User: The target is ferrous iron transport protein A from Alphaproteobacteria, and the binder is a nanobody, numbered sequentially along its chain.

Target: MMNRRHSADKALPLALAGEGEHVRIHGLKGGKGLTRRLMDLGLALGSEVRIIQRRPGGAMIVARGNLRVALGAGMAQKVMVTISPPEKPRDDEMLANGAAA

Starting binder: EVQLVESGGGLVQPGGSLRLSCAASGYTIKNNHVGWYRQAPGKGREFVAAIFSDGDTDYADSVKGRFTISRDNSKNTVYLQMNSLRAEDTAVYYCAAVDIGPTGTRYWGQGTQVTVSS

The two are predicted to dock like this:
């Protein structure tokens, strides 16, 4: 059944996805080099991953099934993903994150 | 505590312009990713634009060439300049900031209404 696309713009950079979110790789903003690097990591268009951890400097660790993949900050900015509509901030996590300033 | 406050929304005619602001307190937008999202009545929230910690930017295809995101670190504020507005741009616009710390949690503003009507 067709998803009602609220817009062709539902994809967002992977770098903006939060921990614990499930995303599907929708597109890549880069040339053959980015595509090759993604494939070397065992990922491709249509792969589903879950955000495991965000690292200082913008790197991310994602999971595809049992595979853990580290993505550099530049790659995370150029990998486009789709997720569920953005969640509202949870109060307890907002307080914890506020302490990290 | 962290707060993001959007402002600058309003009523504008097609073809017009608006500049949205996202002012942060308790949170330093320098070195962080900040995004703009929008939600039209009866629809889901969708990505509009992002400015990343390194200063690179990205845009949804529907707004590319018309919207520009920018950051003023001295005012701890992110802006969305919206030009050539169309009726389909009508929505509540939200900014969200991603904390690069251990939790990776997004912080959301309360939203500002943009209405494009002839």
């Amino acid at each position: 059944m067709m998803n009602r696309r609220h817009s062709a713009d539902k994809a967002l950079p992977l770098a903006l996805a939060g921990e614990g979110e499930h995303v599907r790789i929708h597109g890549l903003k880069g040339g053959k080099g980015l595509t090759r690097r993604l494939m070397d990591l065992g990922l491709a268009l249509g792969s589903e991953v879950r955000i495991i951890q965000r690292r200082p400097g913008g790197a991310m660790i994602v999971a595809r099934g049992n595979l853990r993949v580290a993505l550099g900050a530049g790659m995370a900015q150029k990998v486009m993903v789709t997720i569920s509509p953005p969640e509202k901030p949870r109060d307890d996590e907002m307080l914890a994150n506020g302490a990290a300033a | 505590e962290v707060q993001l406050v959007e402002s600058g929304g309003g009523l504008v005619q097609p073809g017009g312009s608006l500049r949205l602001s996202c002012a942060a307190s308790g949170y330093t937008i320098k070195n962080n990713h900040v995004g703009w999202y929008r939600q039209a009545p009866g629809k889901g929230r969708e990505f509009v634009a992002a400015i990343f910690s390194d200063g690179d930017t990205d845009y949804a295809d529907s707004v590319k060439g018309r919207f520009t995101i920018s950051r003023d670190n001295s005012k701890n504020t992110v802006y969305l300049q919206m030009n050539s507005l169309r009726a389909e741009d009508t929505a509540v616009y939200y900014c969200a900031a991603v904390d690069i710390g251990p939790t990776g949690t997004r912080y959301w503003g309360q939203g500002t209404q943009v209405t494009v009507s002839s």

What is the site like?

Reply: It centres on a hydrophobic patch formed by target Leu12, Pro13, Ala15 and Leu16, bordered by polar Glu21, Lys29, Arg54 and Gln77. All structures and outcomes here are computed predictions, not experimental measurements. Each round makes substitutions in the reference, the best binder so far.

User: Binder Ala50 rests on target Leu16, while binder Asp58 touches target Pro13 and forms a salt bridge with target Lys29. What is the expected affinity change for A50L+D58W?

Reply: A predicted decrease, so the starting binder remains the reference. No reliable pose emerges. Both side chains grow and a charge pair is removed, so crowding or lost attraction could be responsible.

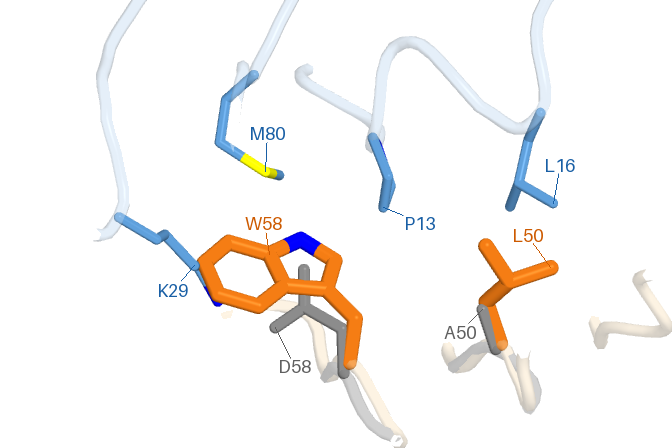
A50L+D58W overlaid on the earlier pose near target Pro13, Leu16 and Lys29, with old side chains gray, new ones orange and target residues blue. Each close-up shows one of several predicted models, with close polar atoms joined by dashes; the discussion ignores those that don't recur across predictions.

User: Binder Asp56, in CDR2, only grazes target Gln77. Does D56N improve binding?

Reply: Yes, predicted binding rises sharply, and this becomes the reference. The pose shifts, and binder Asn56 and Asp54 both hydrogen-bond to target Gln77. An amide can donate as well as accept hydrogen bonds, and removing one of two nearby negative charges may help the loop settle.

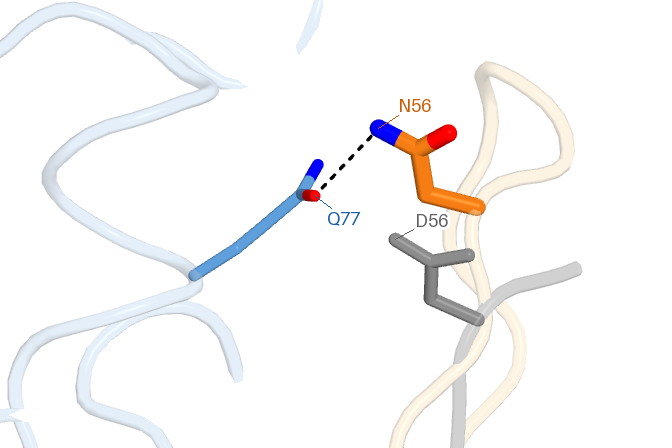
D56N beside target Gln77.

User: Binder Asp54 now has that bond to target Gln77, while binder Pro102 has no steady contact. Would D54R+P102K beat the reference?

Reply: Probably not; they come out about even, and the reference stays. Neither new residue holds a contact. In a shifted pose, binder Ile100 meets target Gly58, while binder Asp58 loses its packing and Tyr59 its backbone hydrogen bond with target Lys29. Gains and losses may cancel.

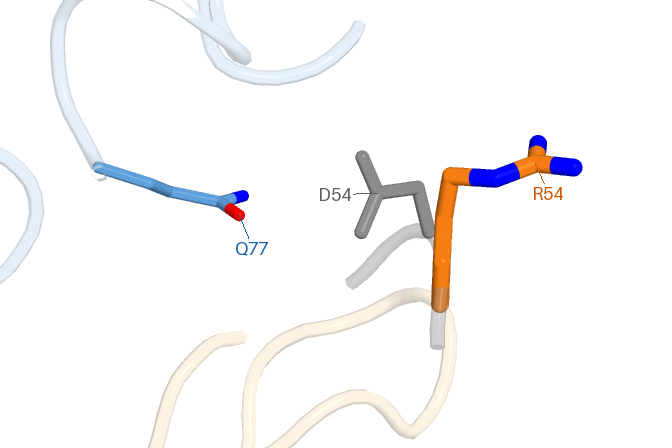
D54R with target Gln77.

User: In CDR3, binder Ile100 brushes target Arg54, and binder Arg106 pairs with target Glu21 and leans on target Ile83. How should I100D+R106M change affinity?

Reply: A large drop is predicted, with no dependable pose. Methionine cannot form the salt bridge, a plausible cause, though the new aspartate may also contribute.

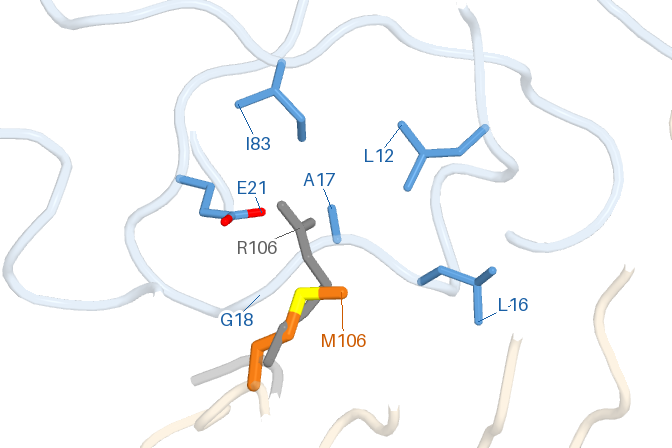
R106M overlaid on the earlier pose near target Leu16, Glu21 and Ile83.

User: Binder His33 touches target Ala15 and Leu16 and hydrogen-bonds to target Arg54. Binder Phe52 covers target Pro13, Ala15, Leu16 and Gln77. Does H33S+F52S bind better?

Reply: No, it is predicted to bind far worse, and cannot be placed with confidence. Swapping two rings for small polar serines probably leaves the hydrophobic patch poorly covered.

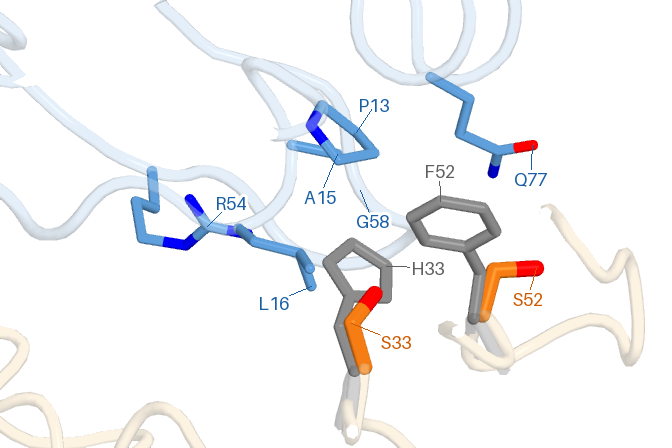
H33S+F52S overlaid on the earlier pose near target Pro13, Ala15, Leu16, Arg54 and Gln77.

User: Binder Asp54 hydrogen-bonds to target Gln77, and binder Thr103 skims target Glu19. If built, would D54N+T103S beat the reference?

Reply: Probably not; it is expected to fall short. Binder Asn54 only grazes target Gln77, and binder Ser103 still skims target Glu19. Like charges also draw close, binder Lys43 to target Arg5 and binder Glu46 to target Asp9, which may add to the cost.

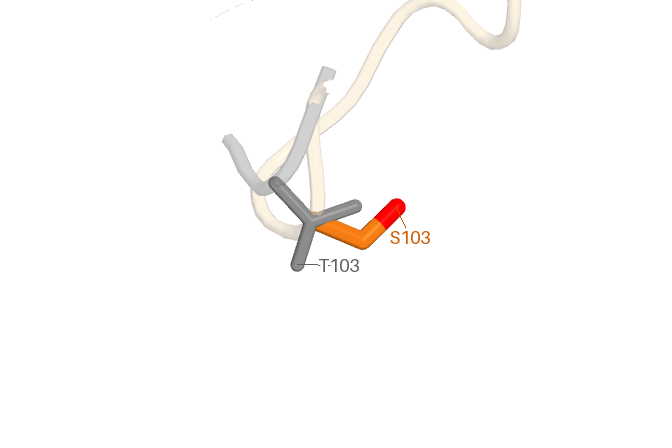
T103S with the earlier binder overlaid on the new pose, and no target residue near enough to draw.

User: Binder Val98 sits against target Leu16 and Arg54, while binder Thr105 has no lasting contact. What affinity change is expected for V98D+T105I?

Reply: A steep predicted decrease, with no trustworthy pose. Burying a carboxylate against leucine is probably costly even with an arginine nearby, although the isoleucine's share is unknown.

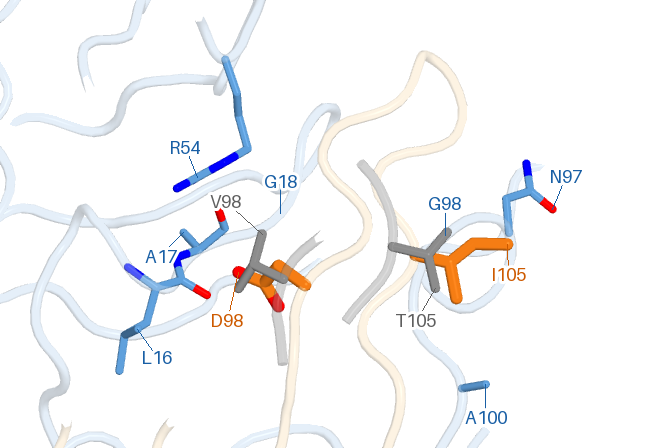
V98D+T105I overlaid on the earlier pose near target Leu16, Ala17, Gly18 and Arg54.

User: Back to binder Asp54, bonded to target Gln77, and binder Thr103, at the edge of target Glu19. Does D54I+T103L help binding?

Reply: No, predicted binding weakens. Binder Leu103 packs against target Glu19, but binder Ile54 makes no steady contact, and the backbone bond from binder Tyr59 to target Lys29 disappears. Hydrophobic contact with a glutamate may be poor compensation.

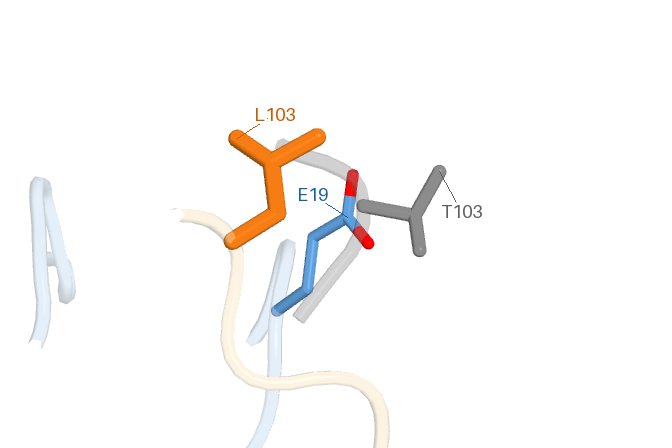
T103L beside target Glu19, with the earlier binder overlaid on the new pose.

User: Binder Val98 meets target Leu16 and Arg54, and binder Thr103 lightly touches target Glu19. Would V98F+T103R outdo the reference?

Reply: Probably not; the prediction puts it far behind. Binder Phe98 adds contacts with target Ala17 and Gly18, but binder Arg103 forms no salt bridge, and binder Gly104 loses its backbone hydrogen bond to target Glu19. The bulkier residues may push CDR3 out of place.

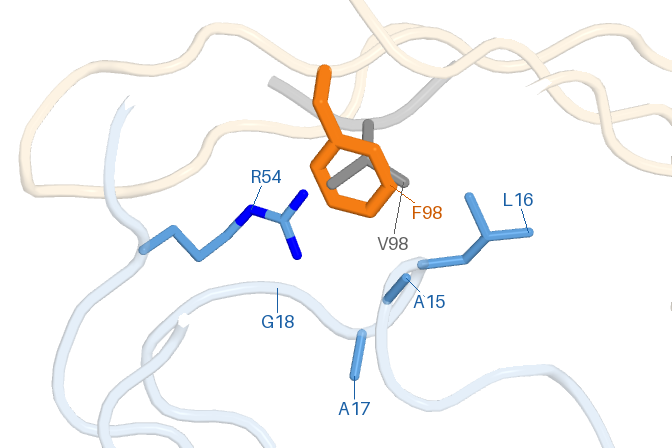
V98F among target Ala15, Leu16, Ala17, Gly18 and Arg54.

User: Binder His33, in CDR1, lies on target Ala15 and Leu16 and hydrogen-bonds to target Arg54, which binder Ile100 just reaches. What should H33D+I100L do to affinity?

Reply: An increase is predicted, making this the new reference. The pose shifts, binder Asp33 forms a salt bridge with target Arg54, and binder Leu100 packs against that arginine and target Gly58. Pairing the arginine's charged tip while covering its side plausibly outweighs the histidine's lost packing, though neither substitution is tested alone.

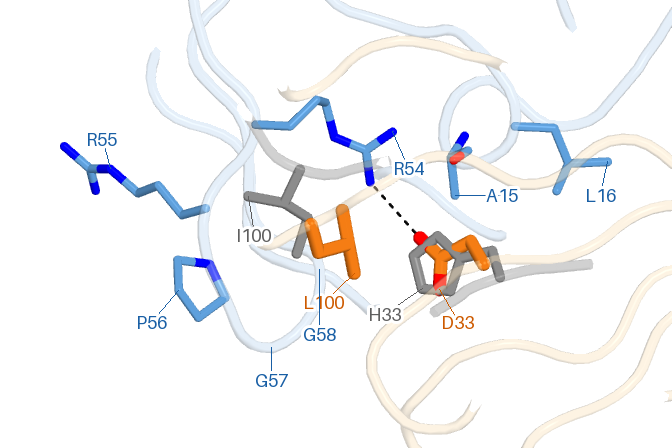
H33D+I100L near target Ala15, Leu16, Arg54 and Gly58.

User: Binder Ser53 brushes target Gly57, and binder Asn56 hydrogen-bonds to target Gln77. Is S53G+N56S a better binder?

Reply: No, it is modelled as much weaker, without a credible pose. Serine may be too short to replace the asparagine's bond, and glycine could loosen CDR2.

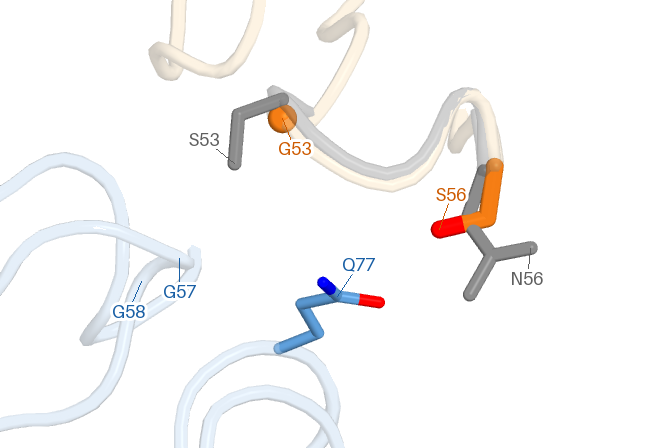
S53G+N56S overlaid on the earlier pose near target Gly57, Gly58 and Gln77.

User: Binder Asp54 bonds to target Gln77, and binder Gly104 bonds backbone to backbone with target Glu19. Would D54N+G104Y come out ahead?

Reply: Probably not; it is predicted to trail badly. Both hydrogen bonds survive, and binder Tyr104 adds packing against target Glu19, Arg54 and Arg55, so the contacts do not explain the loss. The loop might need glycine's backbone freedom.

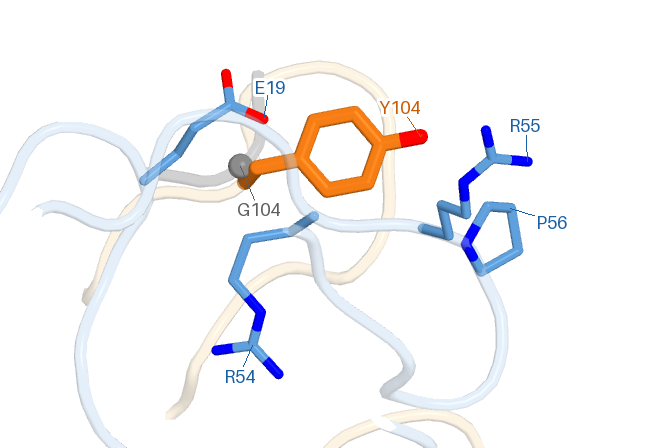
G104Y near target Glu19, Arg54, Arg55 and Pro56.

User: Binder Val34 makes only glancing contact with target Leu16. What is the expected affinity change for V34T?

Reply: A computed decrease. Binder Thr34 makes the same glancing contact, and binder Glu46 now touches target Lys10, neither of which explains it. This position usually faces a nanobody's core, where a hydroxyl could be unsettling.

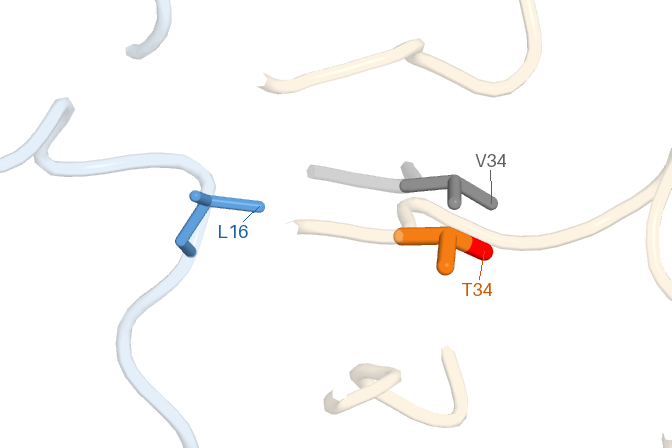
V34T with target Leu16.

User: Binder Phe52 spans target Pro13, Ala15, Leu16 and Gln77, while binder Ser53 grazes target Gly57. Does F52I+S53G strengthen binding?

Reply: No, predicted binding falls sharply, and no convincing pose appears. Like serine earlier, isoleucine may lack the ring's broad surface. However, S53G also appeared in another heavy loss, so either could be responsible.

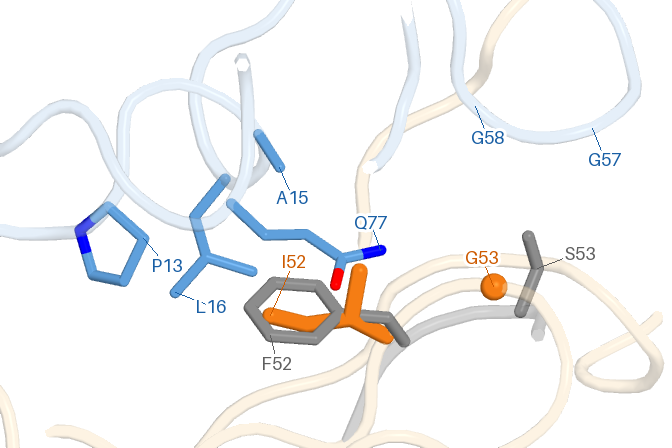
F52I+S53G overlaid on the earlier pose near target Pro13, Ala15, Leu16, Gly57 and Gln77.

User: Binder Val98 touches target Leu16 and Arg54, and binder Leu100 touches target Arg54 and Gly58. Would V98A+L100I beat the reference?

Reply: Probably not; it is expected to fall well short. The pose moves, binder Ala98 keeps only target Leu16, and binder Ile100 has no steady contact. Both positions let go of target Arg54, suggesting that side-chain size and branching matter around it.

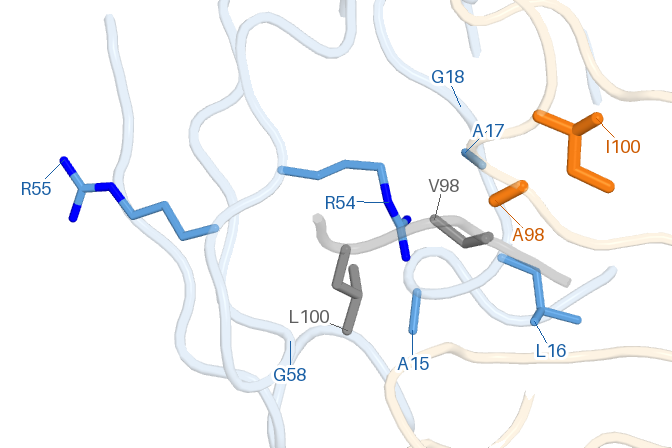
V98A+L100I near target Leu16, Arg54 and Gly58.

User: Neither binder Asn32 nor binder Thr105 holds a steady target contact. What affinity change is expected for N32S+T105K?

Reply: A predicted increase, and it becomes the reference. Binder Ser32 still has no stable contact, binder Lys105 brushes target Gly18 and Glu19, and binder Val98 gains packing against target Gly18. Positive charge near the glutamate may help, but no salt bridge appears and the two substitutions cannot be separated.

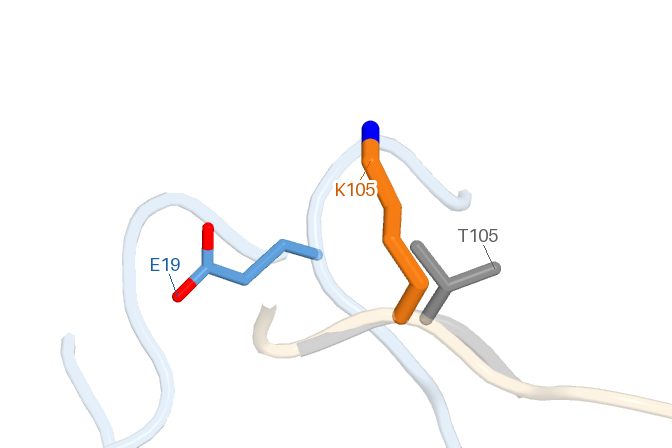
T105K beside target Glu19.

User: Which design is best overall?

Reply: The one carrying N32S+H33D+D56N+I100L+T105K. It is predicted to bind far better than the start, with a confidently modelled interface.

Final binder: EVQLVESGGGLVQPGGSLRLSCAASGYTIKNSDVGWYRQAPGKGREFVAAIFSDGNTDYADSVKGRFTISRDNSKNTVYLQMNSLRAEDTAVYYCAAVDLGPTGKRYWGQGTQVTVSS

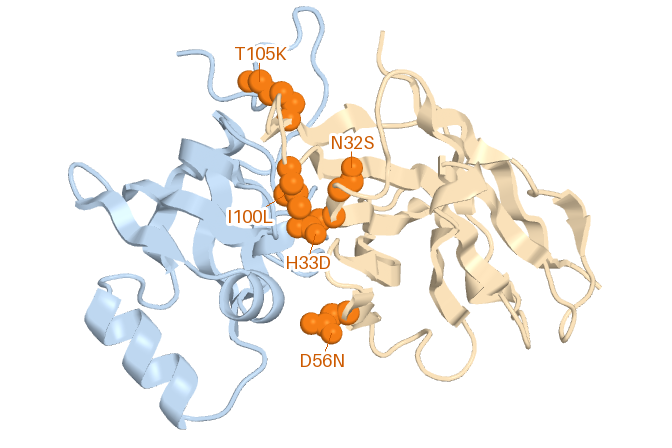
The final complex, with the target pale blue, the binder pale orange and side chains that differ from the start as orange spheres.

User: What does this target want from a binder?

Reply: The predictions favor hydrophobic cover for the target's patch from Leu12 to Leu16, supplied by binder Tyr37, Phe47, a small Ala50, an aromatic Phe52 and a medium-sized Val98. Around target Arg54, they favor binder Asp33 for charge pairing and Leu100 for packing.

At the polar rim, the clearest single gain is neutral binder Asn56, which joins binder Asp54 in hydrogen-bonding to target Gln77. Binder Asp58 and Arg106 form salt bridges with target Lys29 and Glu21 respectively, while binder Gly104, with Lys105 beside it, bonds to the backbone of target Glu19.

The predictions argue against making binder Val34 polar and, less certainly because those substitutions came in pairs, against replacing binder Phe52, Ser53, Val98 or Gly104 or removing the salt bridges. They also warn against adding bulk simply to gain contacts, since several variants with extra packing are predicted to bind worse.